# Editing a minibinder against an ABC transporter ATPase

A histidine stood out from a helix at one end of the binding site, with aromatic side chains of the starting binder gathered around it. The target was an ABC transporter ATPase from a Crocinitomicaceae bacterium, possibly just one domain of it, and the binder was a helical protein of 67 residues. All structures and binding effects described here came from computation, not experiment.

Target sequence: MTSELFPNISLSARLFVYTSNNFLTPTKLEEFSSSLQAFLESWKAHGAMLDASFKLIANRVLLIVVDEKAQTATGCSIDSLNRHLQSSGIDWFSRNWVLHTSSIPTLNGSWDVSDLHDFHEKCRNGTISLDEYTINTNVLTVQEMREKLVQKVSESWHNQML

Starting binder: SDKEKFAKILFYYYYNQSRQNFNQPLDKEILKKAIKEQKKEIKKYYEFKDEKEIKKLFKKAFEKFKQ

In silico complex, binder last:
Amino acid sequence: MTSELFPNISLSARLFVYTSNNFLTPTKLEEFSSSLQAFLESWKAHGAMLDASFKLIANRVLLIVVDEKAQTATGCSIDSLNRHLQSSGIDWFSRNWVLHTSSIPTLNGSWDVSDLHDFHEKCRNGTISLDEYTINTNVLTVQEMREKLVQKVSESWHNQML
Amino acid sequence: SDKEKFAKILFYYYYNQSRQNFNQPLDKEILKKAIKEQKKEIKKYYEFKDEKEIKKLFKKAFEKFKQ
Repeated sequence: MTSELFPNISLSARLFVYTSNNFLTPTKLEEFSSSLQAFLESWKAHGAMLDASFKLIANRVLLIVVDEKAQTATGCSIDSLNRHLQSSGIDWFSRNWVLHTSSIPTLNGSWDVSDLHDFHEKCRNGTISLDEYTINTNVLTVQEMREKLVQKVSESWHNQML
Repeated sequence: SDKEKFAKILFYYYYNQSRQNFNQPLDKEILKKAIKEQKKEIKKYYEFKDEKEIKKLFKKAFEKFKQ
């Protein structure tokens, strides 16, 4: 599944992960993708172009990759990205919930969502099996994404909190 | 306590997301930001005597995470 994401990009490339508060419609995804593509084509740090691309998965997860071999992203460049996302009409900074599935996970498959509070209670009482899969947003490189973007609950930090 | 468990979960969640900002150091600034950003969420589920109780729970979570 994750091997199809950014297949020609360095494993050391820096990864940013954003999640929307709602599953997005095909129309909204298309409009946003066009706007983001235009932004990334002009996205700079210290006057130099950043080598960036993106993917949308699960209809609410945004992955942005930056190959930093030529130019690294700066605090100012990251601020400009965040301002673009803030102006998009989509809340890309939504937090405190978990995407999970009992099915075999796919990039465009169905995912359930639980509030963070309820997710751990459901894991404790067995309503959510520890064999379910989660999306792990704490991945900082393409390599980490390939290894850890999709994890079973039993392999995730959530299990340590049970 | 359930309050303590959820404060720990909220702190770890916040810290994991903040790592996307160039591995921000685990320091008192992260603790202050975590309290600020997660206070509303913990209040959805539990009642607190005052803001000091909330800060104490997050400080306990921060100290355990530093280990």

That histidine was the target's H117. The binder's first helix ran past it, along the target's L116, W157 and M161, and on toward the strand bearing V17. Its second helix passed a target loop carrying R95 and N96. Each mutant was made from the best design so far and compared with it.

Mutant 1. Y45E was predicted to be highly detrimental to binding. The binder's Y45, in the second helix, had rested against the target's H117. With glutamate there, no reliable bound arrangement emerged, so the new contacts could not be read. Losing the ring and bringing a negative charge near the target's D115 and D118 may both have hurt. The edit was dropped.

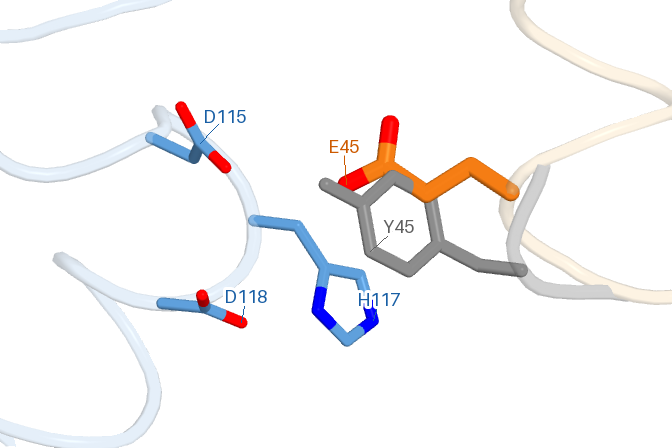
Y45E laid onto the earlier design's pose near target D115, H117 and D118, with the old side chain gray, the new one orange and target residues blue. Only one of the repeated predictions is pictured each time, with dashes for its possible hydrogen bonds; the text counts only contacts that most of the models share.

Mutant 2. The L10F variant looked, in the prediction, like a much worse binder. Leucine in the first helix had only grazed the target's N96 and L116, whereas phenylalanine pressed against both, and the binder's Y14 and Q17 came to lie against target R95. These added contacts did not explain the loss, though the ring may have been too bulky for the space. Leucine stayed.

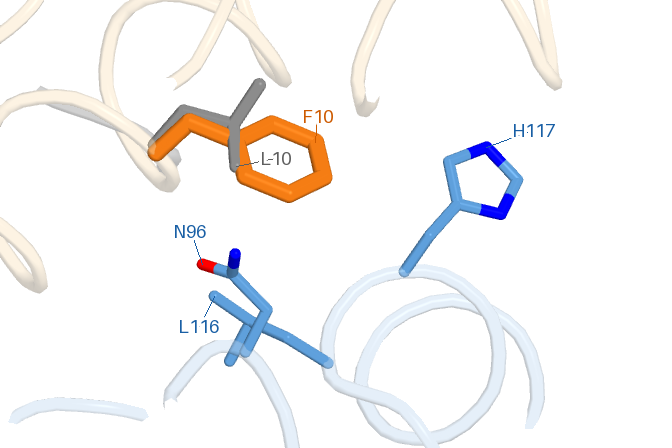
L10F beside target N96, L116 and H117.

Mutant 3. When Q20N went into the binder, predicted affinity held about steady. Glutamine, late in the first helix, had touched the target's V17 and L140 and hydrogen-bonded to the backbone of T137. The shorter asparagine kept only L140. New hydrogen bonds from binder Q17 to target R95, and from the binder's N21 backbone to target N82, may have compensated. The edit was not kept.

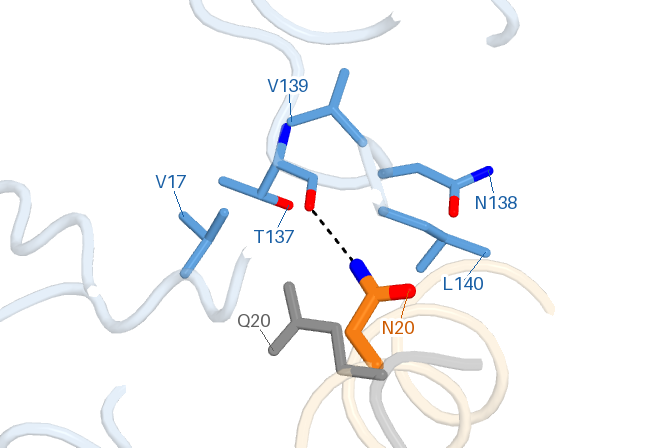
Q20N with target V17, T137 and L140.

Mutant 4. With Y45H, the binder was expected to hold the target less tightly. Histidine preserved the tyrosine's packing against target H117 and added a hydrogen bond to it, but the binder's E41 now sat near target D115, pairing two negative charges. That repulsion might have contributed, although the contacts gave no firm explanation. Tyrosine was retained.

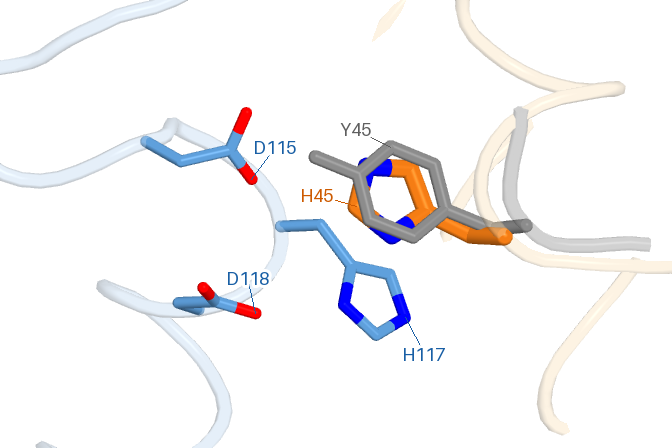
Y45H near target D115, H117 and D118.

Mutant 5. E37W was likely, by the modelling, to weaken binding. In the second helix, E37 had formed a salt bridge and a backbone hydrogen bond with target R95, while tryptophan merely lay against that arginine. The binder's Q38 also lost its hydrogen bond to target N96, though E41 gained one. A large ring probably disturbed this polar patch, and the edit was discarded.

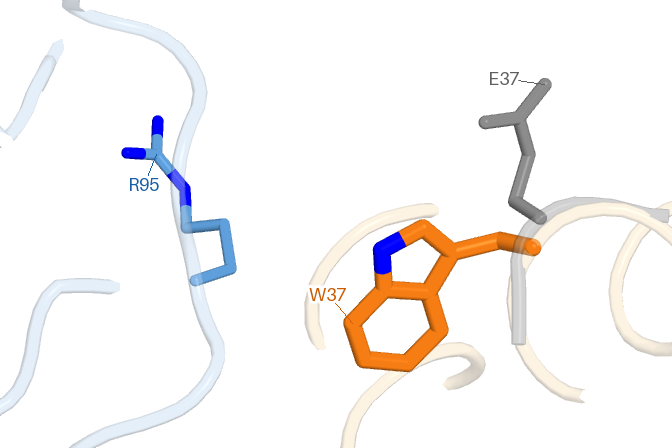
E37W next to target R95.

Mutant 6. The Y46W variant was computed to be a far poorer binder. Y46, in the loop after the second helix, had both packed against target H117 and hydrogen-bonded to it. Tryptophan made only glancing contact. Its larger ring carries its hydrogen-bond donor in a different place, which suggested that aromatic character alone was not enough here. Y46 stayed.

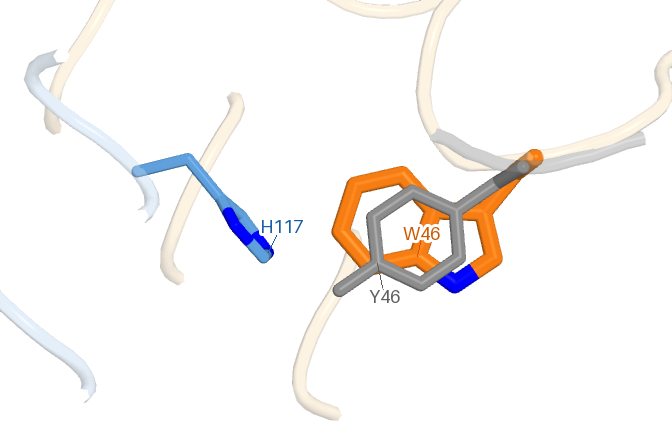
Y46W beside target H117.

Mutant 7. Putting F6L into the binder made predicted affinity fall sharply. F6, early in the first helix, had covered the target's L116 and H117, and the leucine mutant could not be placed on the target with confidence. Leucine is hydrophobic too, but it presumably lacked the reach and flat face to cover both residues. Phenylalanine was retained.

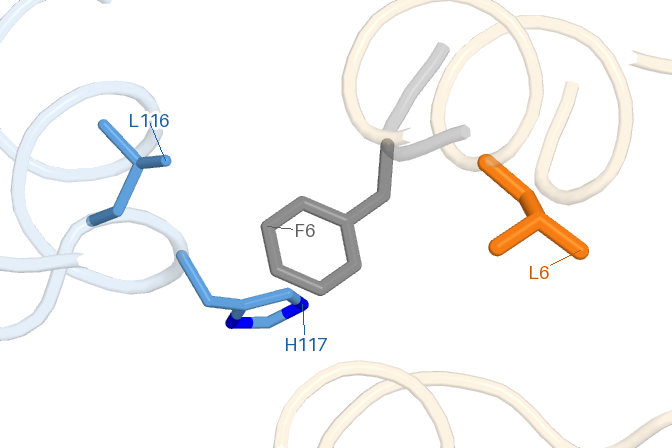
F6L laid onto the earlier design's pose, with target L116 and H117.

Mutant 8. With Q38N, the modelled binder gripped the target less well. The shorter amide in the second helix still hydrogen-bonded to target N96, but the whole binder shifted. Its F6 left target H117 and its I9 left L116, while F6 and L10 moved onto target M161. Keeping the bond with a shorter side chain may have pulled the first helix out of place. The edit was dropped.

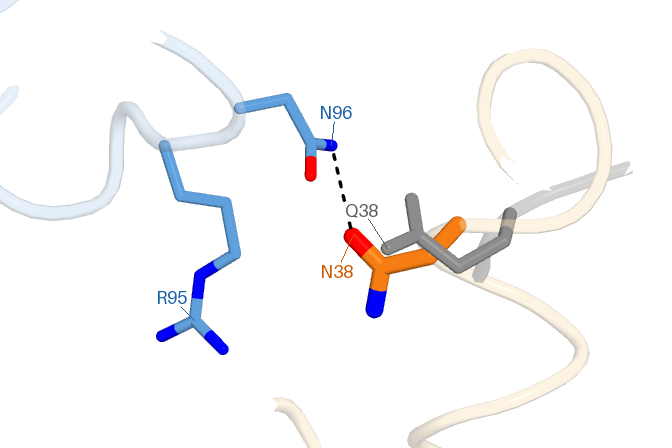
Q38N near target R95 and N96.

Mutant 9. Y13F was predicted to be roughly neutral for binding. Midway along the first helix, tyrosine had touched the target's R95, N96, L116 and W157 and hydrogen-bonded to the N96 backbone. Phenylalanine gave up that bond and the R95 contact, which the binder's Y14 picked up. The hydroxyl apparently added little, but removing it brought no gain, so the edit was not adopted.

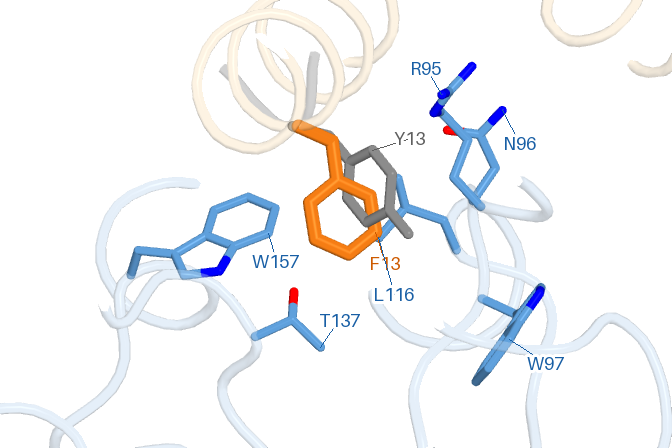
Y13F among target R95, N96, L116 and W157.

Mutant 10. The K5R variant looked like a better binder in the prediction. Lysine, near the start of the first helix, had sat close to the target's positively charged R124. Arginine kept that like-charge pairing but also packed against R124. The flat guanidinium groups of arginines can stack despite their charge, which may account for the gain. K5R was carried forward into a new best design so far.

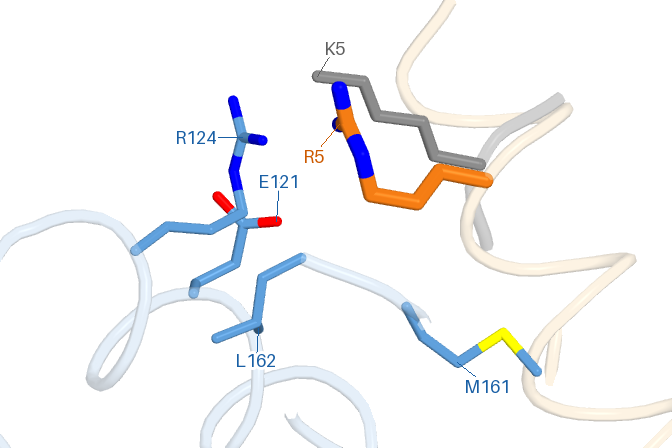
K5R near target E121 and R124.

Mutant 11. When Y46L was introduced, computed affinity fell steeply. The tyrosine's packing and hydrogen bond with target H117 gave way to a complex too uncertain to interpret. Since tryptophan had also fared badly, this loop position seemed to need tyrosine's particular combination of ring and hydroxyl. The edit was discarded.

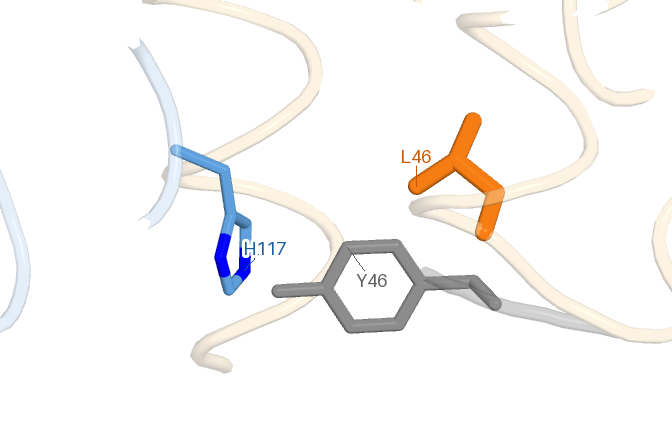
Y46L laid onto the earlier design's pose beside target H117.

Mutant 12. With Y13N, the binder was expected to bind more tightly. Asparagine kept the tyrosine's contacts with target L116 and W157, while hydrogen-bonding to N96 and the backbone of R95. The binder's Q17 gained a hydrogen bond to the target's F93 backbone, and Q20 gained one to R95, although E37 lost its salt bridge. A small amide apparently let the helix engage this loop better than either ring had, and that salt bridge seemed dispensable. Y13N joined K5R in the best design so far.

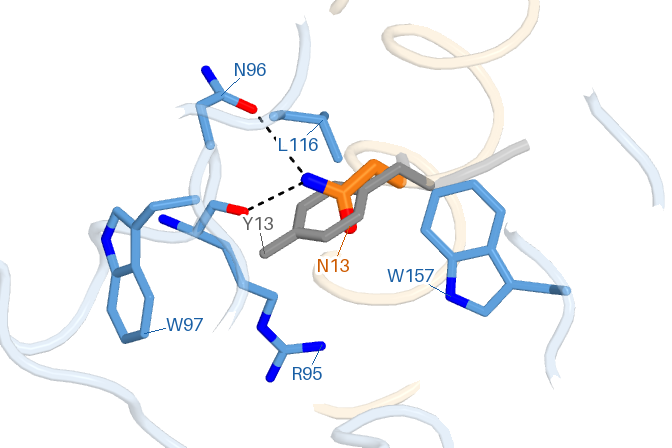
Y13N with target R95, N96, L116 and W157.

Mutant 13. Y45H, tried on this updated design, was predicted to leave binding about unchanged. Here tyrosine hydrogen-bonded to target D115 as well as touching H117. Histidine did both and added a hydrogen bond to H117, while binder E41 again approached D115. The same edit had been unfavorable in mutant 4, so its effect evidently depended on the surrounding design, with the D115 bond perhaps offsetting a cost. Tyrosine stayed.

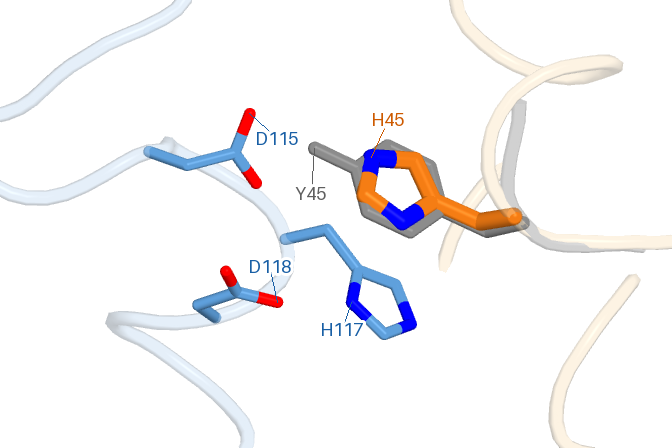
Y45H in the updated design, near target D115, H117 and D118.

Mutant 14. The N21Q variant was modelled as a stronger binder. Near the end of the first helix, asparagine had hydrogen-bonded to the target's V17 backbone, touched Y18, and bonded to N82 through its own backbone. Glutamine preserved all of this and also reached target F93. Next door, the binder's Q20 gained contact with target F16 and a hydrogen bond to the V17 backbone. The extra methylene probably improved the fit without sacrificing the amide, and N21Q was carried forward.

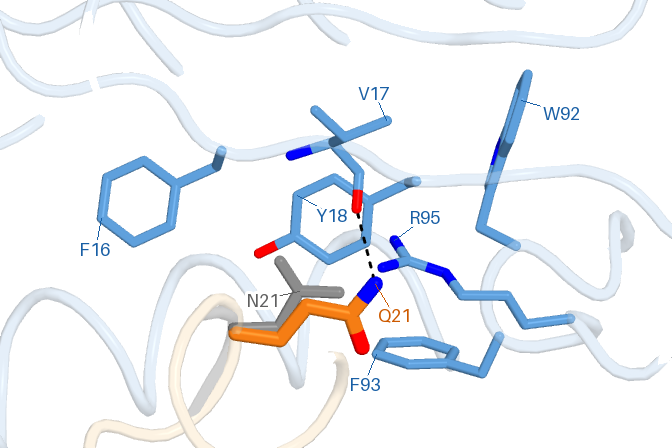
N21Q among target F16, V17, Y18 and F93.

Mutant 15. When K8R was added, predicted affinity stayed much the same. Lysine and arginine at this first-helix position both lay against target M161, while F65 in the binder's third helix lost its contact with that methionine. Either long side chain seemed to serve, and the guanidinium found no new partner. The edit was left out.

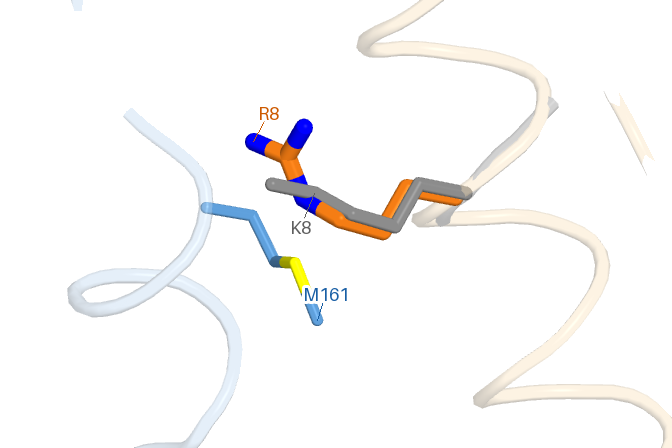
K8R beside target M161.

Mutant 16. With Q20E, the binder was expected to bind less tightly. Glutamine had hydrogen-bonded to target R95 and to the backbones of V17, T137 and V139. Glutamate formed a salt bridge with R95 and kept the V17 bond, but lost the other backbone bonds and the contact with F16. The binder's N23 also let go of target R14. An amide can donate hydrogen bonds and a carboxylate cannot, which may explain why asparagine had been tolerated earlier and glutamate was not. Q20 stayed.

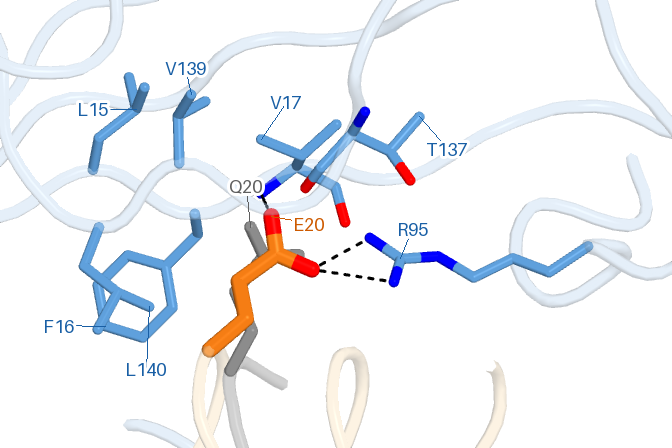
Q20E with target F16, V17, R95, T137, V139 and L140.

The best design overall combined K5R, Y13N and N21Q. It was predicted to bind far better than the starting design, with a confidently modelled interface in which binder R5 also formed a salt bridge with target E121.

Final binder: SDKERFAKILFYNYYNQSRQQFNQPLDKEILKKAIKEQKKEIKKYYEFKDEKEIKKLFKKAFEKFKQ

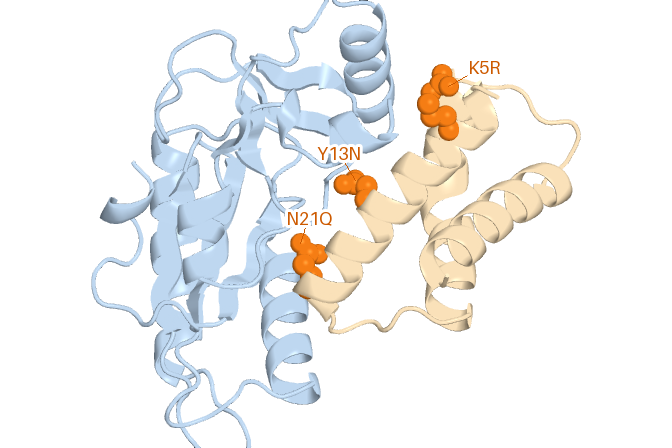
The final complex, with the target pale blue, the binder pale orange and side chains that differ from the start shown as orange spheres.

Around the target's L116 and H117, the predictions favored well-fitted rings on the binder: phenylalanine at 6 and tyrosine at 45 and 46, with histidine tolerated at 45 only in the later design. Binder I9 and Y12 covered the hydrophobic surface of target W157 and M161, though neither was varied. At that end of the site, arginine was preferred at binder position 5, and either lysine or arginine served at 8.

Along the target's R95 and N96 loop and its V17 strand, the predictions favored neutral amides of the right length: asparagine at binder position 13 and glutamine at 20, 21 and 38. They argued against a negative charge at 20 or 45, bulky rings at 10 or 37, a shorter side chain at 38, leucine at 6, and either leucine or tryptophan at 46.